The starting design was an antibody Fv that sat against a bacterial addiction module toxin of the RelE/StbE family, mainly through CDR-H2. All structures and binding effects here are computed and would need to be confirmed by experiment.

Target: MEVAFSKSFKKEFSKRIKSTPSEKEFWTKLEIFIADPFHQLLKTHKLSGKLKGLWSFSVEYDVRVIFYITKDKPKKAVFVDIGTHHEVY

Starting design: VH: EVQLVQSGPEVKKPGASIKVSCRASGYTFTDYGITWVRQAPGQGLEWMGWIRPKDGYDNSAQKFQGRVTMTTDTSTSTAYMEVRSLRSDDTAVYYCARGDGGGSSSGRLDYWGQGTLVTVSS VL: DIVMTQSPLSLPVTLGQPASISCRSSRGLKKVAGLLPLNWFQQRPGQSPRRLIHNASNRSSGVPDRFSGSGSRTDFTLKISRVEAEDVGVYYCMQYYSEIATFGQGTKVEIK

Numbering is sequential along each chain and follows no antibody scheme. VH W50, R52 and Y57 gathered around target F38. VH Y57 also reached target W55, I69 and K75, while VH D55 lay against target K46 and W55. VH D58, N59 and Q65 met the target loop carrying K73 and K75, VH S104 hydrogen-bonded to target D36, and VL V32 rested on target I32 and A35. Each variant was compared with the best design so far, called the reference.

### VL V32K

When VL V32K was modeled, the complex was strongly destabilized. The CDR-L1 valine had covered target I32 and A35, and with lysine no reliable pose emerged. A long, charged side chain probably suited that nonpolar patch poorly.

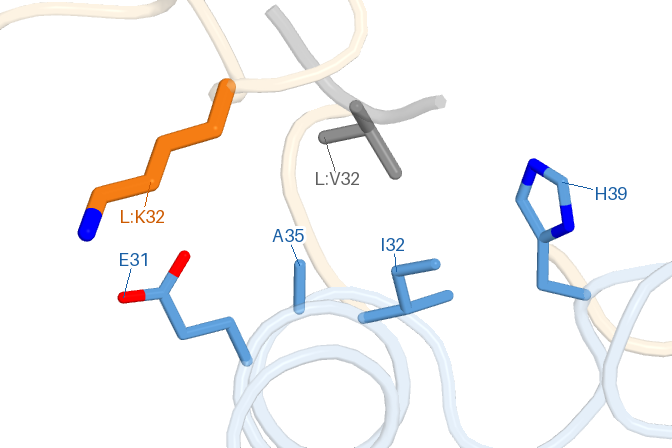
VL V32K laid onto the earlier pose near target E31, I32, A35 and H39, with the old side chain gray, the new one orange and target residues blue. In every panel, a dashed line is a polar contact in that particular model; the text follows the consensus of the predictions, so the two can differ.

### VL E99S

With VL E99S, predicted binding weakened. The CDR-L3 glutamate had only grazed target M1, A35 and P37, yet the serine variant could not be placed with confidence. Lost reach may have mattered, though such light contacts explain little.

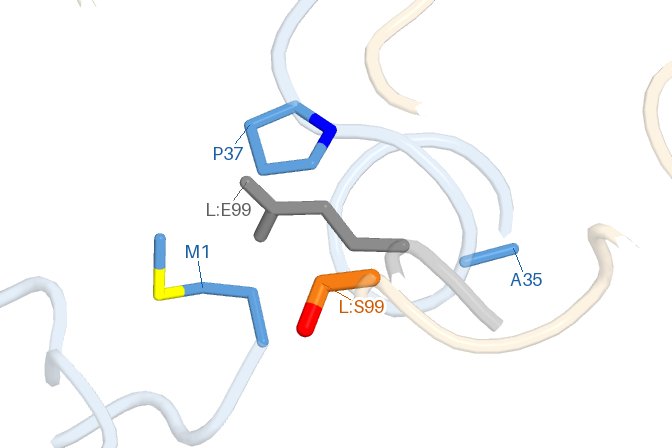
VL E99S with target M1, A35 and P37.

### VL A33T

Taken alone, VL A33T was predicted to bind far less tightly than the reference. The CDR-L1 alanine had brushed target H39 and L41, and threonine left the binding mode uncertain. Its branched side chain may have crowded this edge or shifted the loop.

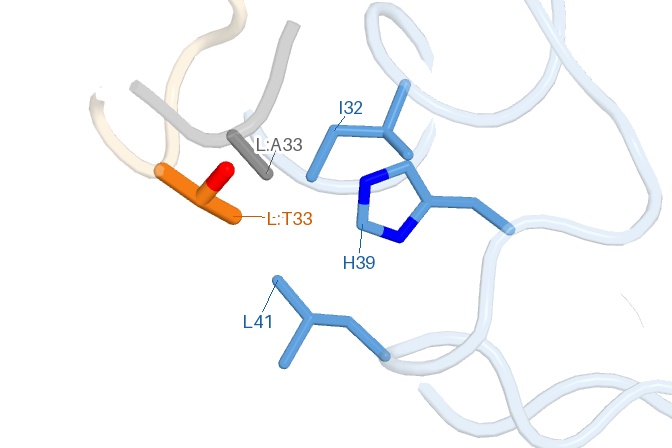
VL A33T beside target I32, H39 and L41.

### VL L35Q

The affinity of VL L35Q was estimated to be higher than that of the reference, and the edit was kept. Neither residue made a steady target contact in this comparison, so the cause was unclear. A polar amide may have suited this part of CDR-L1 better than a hydrophobic side chain.

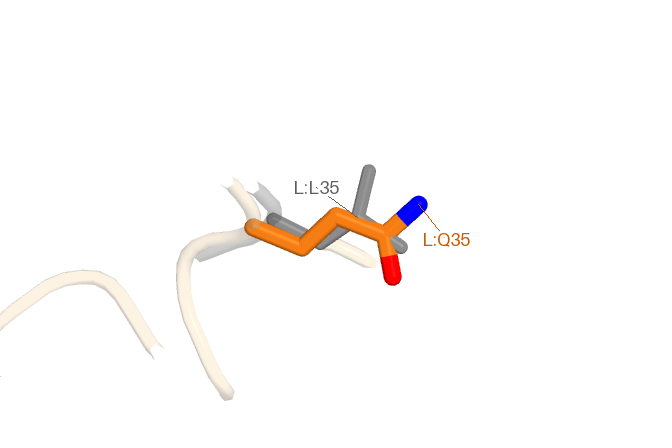
VL L35Q, with no target residue close enough to draw.

### VL K31S

Modeled with the target, VL K31S appeared to be a stronger binder and was carried forward. Neither lysine nor serine engaged the target consistently, but their CDR-L1 neighbors changed partners. VL K30 gained packing and a salt bridge with target E31, and VL V32 traded target A35 for H39. The benefit may therefore have come from reseating the loop.

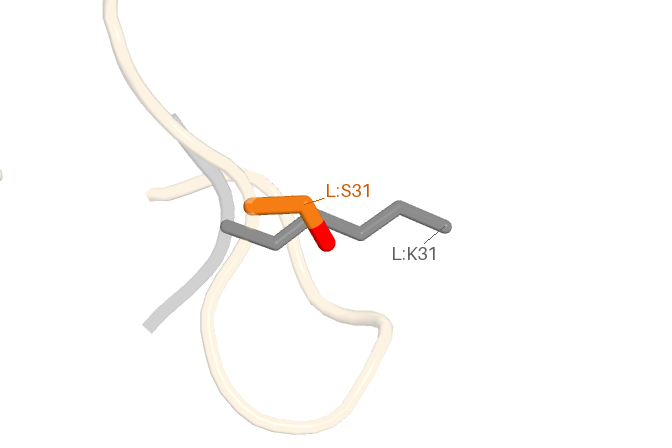
VL K31S, with the old binder laid onto the new pose and no target residue in drawing range.

### VL A33P

VL A33P was expected to bind more avidly than the reference, and it joined the two retained edits. Alanine had by now settled against target L41, whereas proline had no lasting contact, and VL K30 lost its interactions with target E31. Those losses do not explain a gain. Proline restricts the backbone and may have held CDR-L1 in a useful shape, which threonine in the earlier background might not have done.

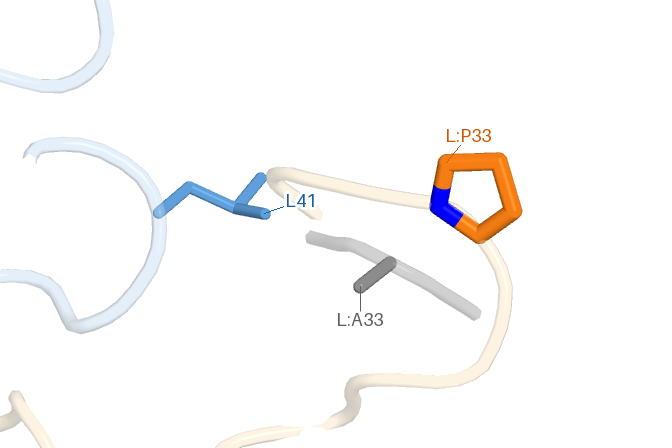
VL A33P next to target L41.

### VH D55W

Modeling VH D55W left the complex much less stable. The CDR-H2 aspartate had fitted against target K46 and W55, and the variant had no dependable pose. The large indole probably did not fit, and it also removed a negative charge beside the lysine.

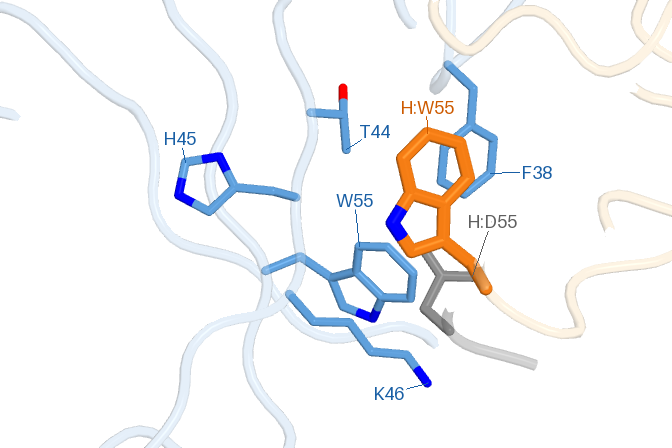
VH D55W among target F38, T44, H45, K46 and W55.

### VL K30R

With VL K30R, computed binding held steady, so lysine stayed. This CDR-L1 position no longer had a steady partner on the target, and arginine found none. Exchanging two positive side chains there apparently mattered little.

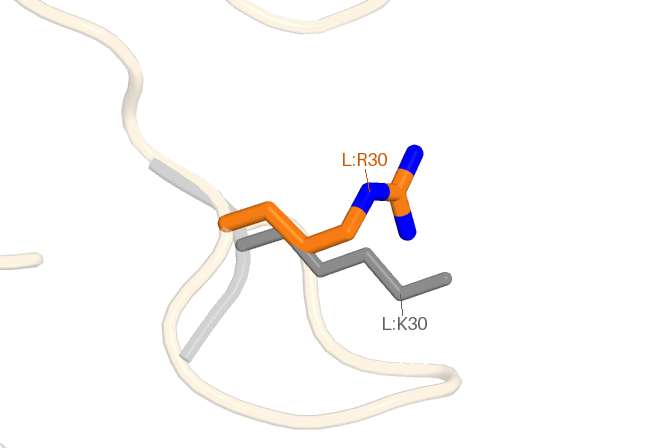
VL K30R, with no target residue near enough to show.

### VL S60A

On its own, VL S60A was predicted to bind about as tightly as the reference and was not kept. Neither side chain at this CDR-L2 position held a target contact, suggesting that the hydroxyl was dispensable. VL V32 picked up contact with target I32 without evident benefit.

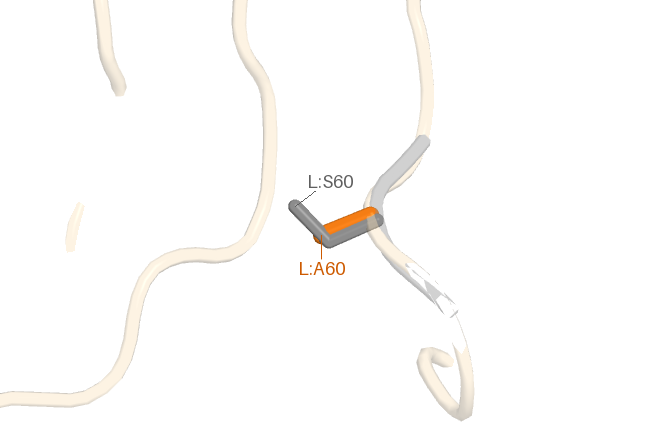
VL S60A, with no target residue within drawing distance.

### VH N59D

The estimated affinity of VH N59D fell far below that of the reference. Both asparagine and aspartate only skimmed target K75 from CDR-H2. VH D58 even gained a backbone hydrogen bond to that lysine, and VL K30 a salt bridge to target E31, so the contacts did not account for the drop. Another negative charge beside VH D58 may have been unfavorable for the loop.

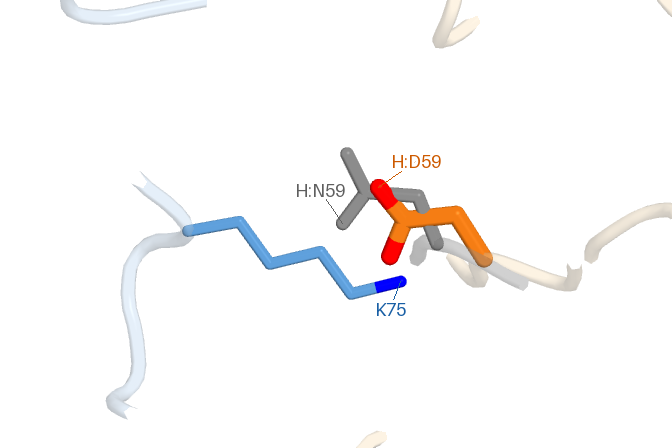
VH N59D near target K75.

### VL Y97G

In the modeled complex, VL Y97G looked like a much weaker binder. The CDR-L3 tyrosine had pressed on target A35, which glycine hardly reached, and VL E99 lost its packing on target D36. Removing the ring likely cost contact surface and loosened the loop.

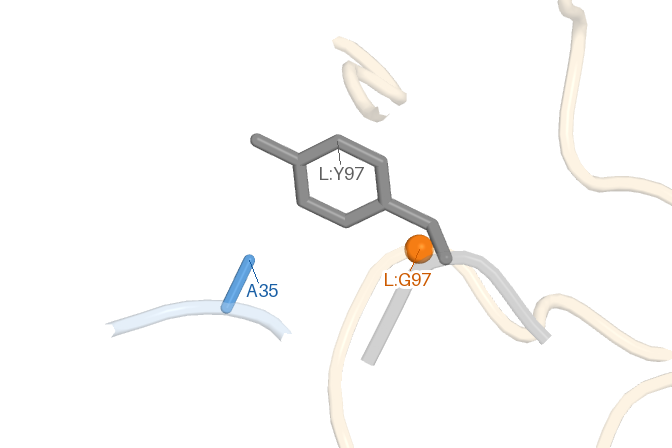
VL Y97G beside target A35.

### VH R52Y

VH R52Y was expected to bind far less avidly than the reference. The CDR-H2 arginine had lain against target F38, while tyrosine made no persistent contact. Backbone hydrogen bonds gained from VH D55 to target K46 and from VH D58 to target K75 did not compensate. Arginine can form a cation–π interaction with an aromatic ring, which may be what tyrosine failed to replace.

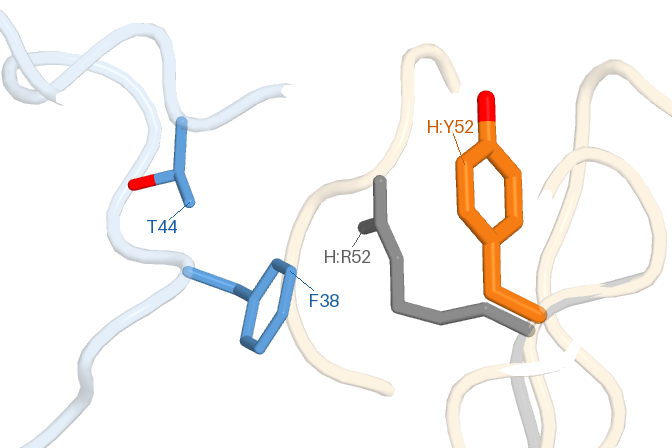
VH R52Y with target F38 and T44.

### VH D58I

When VH D58I was modeled, the complex was severely destabilized. The aspartate had made only glancing contact with target K73 and K75, but isoleucine gave no trustworthy pose. The acid may have offered longer-range attraction to those lysines or helped shape CDR-H2.

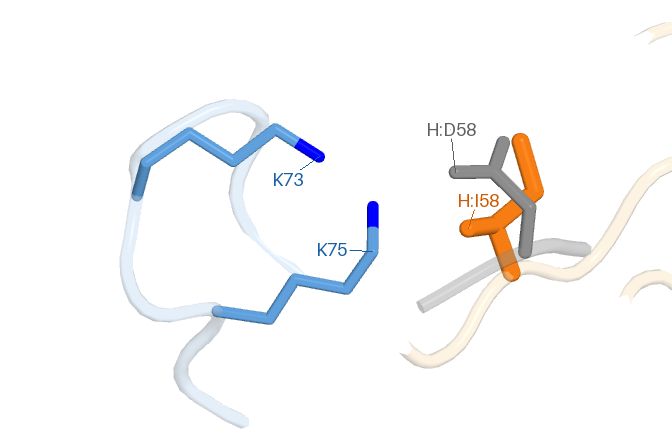
VH D58I laid onto the earlier pose beside target K73 and K75.

### VH G103S

With VH G103S, predicted binding was essentially unchanged, and glycine stayed. It had lightly touched target F38, H39 and Q40 from CDR-H3, and serine still brushed F38 and Q40. There seemed to be room for a small side chain, but little reward.

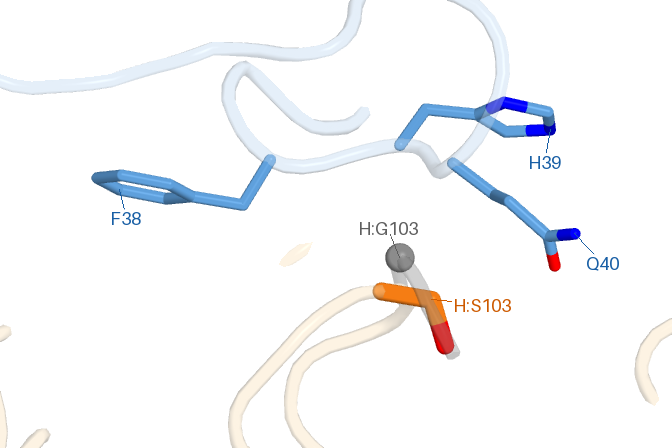
VH G103S near target F38, H39 and Q40.

### VL V32N

By itself, VL V32N was computed to bind roughly as tightly as the reference and was not adopted. Valine now lay on target H39 and L41, and asparagine kept the L41 contact. A compact, neutral side chain may be enough at this CDR-L1 site, although lysine had been tested before the loop was edited.

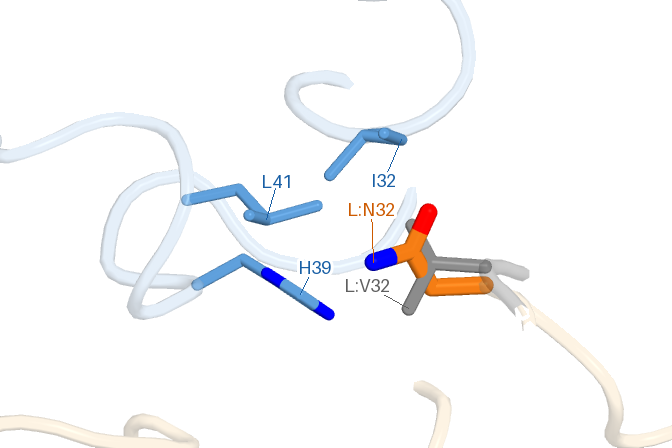
VL V32N with target I32, H39 and L41.

### VH Y57E

The affinity of VH Y57E was estimated to be far lower than that of the reference. The CDR-H2 tyrosine had spanned target F38, W55 and I69, and the glutamate variant had no convincing placement. Putting a charge against this hydrophobic patch in place of a ring probably removed a central anchor.

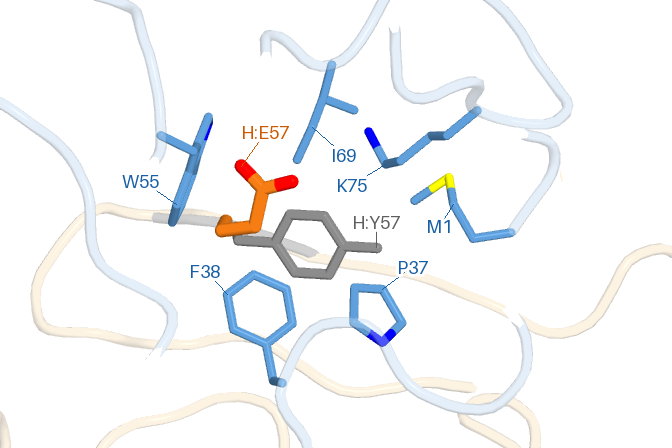
VH Y57E laid onto the earlier pose among target M1, P37, F38, W55, I69 and K75.

### VL S98F

Modeled in complex, VL S98F appeared to be a weaker binder and was set aside. Serine had only skirted target A35 and D36, whereas phenylalanine packed against target I34 and A35 and made a main-chain hydrogen bond with A35. Contacts also grew at target I32 and K46. However, VL E99 lost its own main-chain bond to target A35 and its packing on D36, and VL V32 left target L41. The ring seemingly displaced a better arrangement of CDR-L3.

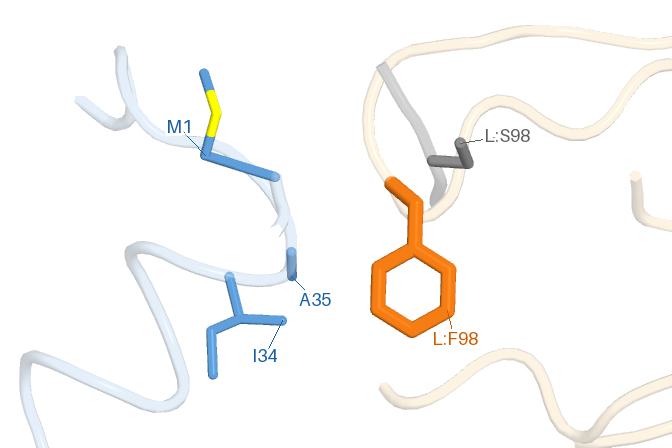
VL S98F near target M1, I34 and A35, with the old binder laid onto the new pose.

### The final design and what the target favors

The best design carried VL K31S + A33P + L35Q. It had a confidently modeled interface and was predicted to bind far better than the start.

Final design: VH: EVQLVQSGPEVKKPGASIKVSCRASGYTFTDYGITWVRQAPGQGLEWMGWIRPKDGYDNSAQKFQGRVTMTTDTSTSTAYMEVRSLRSDDTAVYYCARGDGGGSSSGRLDYWGQGTLVTVSS VL: DIVMTQSPLSLPVTLGQPASISCRSSRGLKSVPGQLPLNWFQQRPGQSPRRLIHNASNRSSGVPDRFSGSGSRTDFTLKISRVEAEDVGVYYCMQYYSEIATFGQGTKVEIK

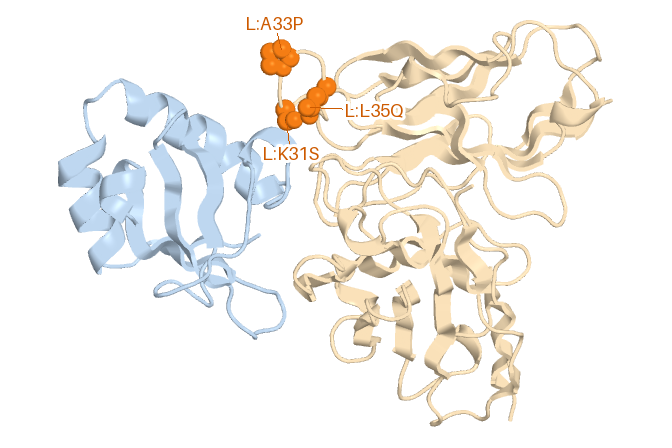
The whole final complex, with the target pale blue, the binder pale orange and the side chains that differ from the start as orange spheres.

The predictions favored an intact CDR-H2 core: aromatic VH W50 and Y57 with cationic R52 around target F38, the tyrosine extending to target W55 and I69, and compact, acidic VH D55 beside target K46. VH S105 added hydrogen bonds to target D36. In CDR-L3, the preference was for a ring at VL Y97 against target A35, a small residue at VL 98, and VL E99 bonding to the target A35 backbone while lying over D36 and P37.

All the predicted gains came in CDR-L1, possibly through loop shape. They favored serine at VL 31, proline at VL 33 and glutamine at VL 35, which hydrogen-bonded to target H39 in the final model. Valine or asparagine served at VL 32 beside target L41. The predictions argued against charges on the hydrophobic patches, bulky rings at VH 55 or VL 98, a hydrophobic replacement for VH D58, and an extra acid at VH 59.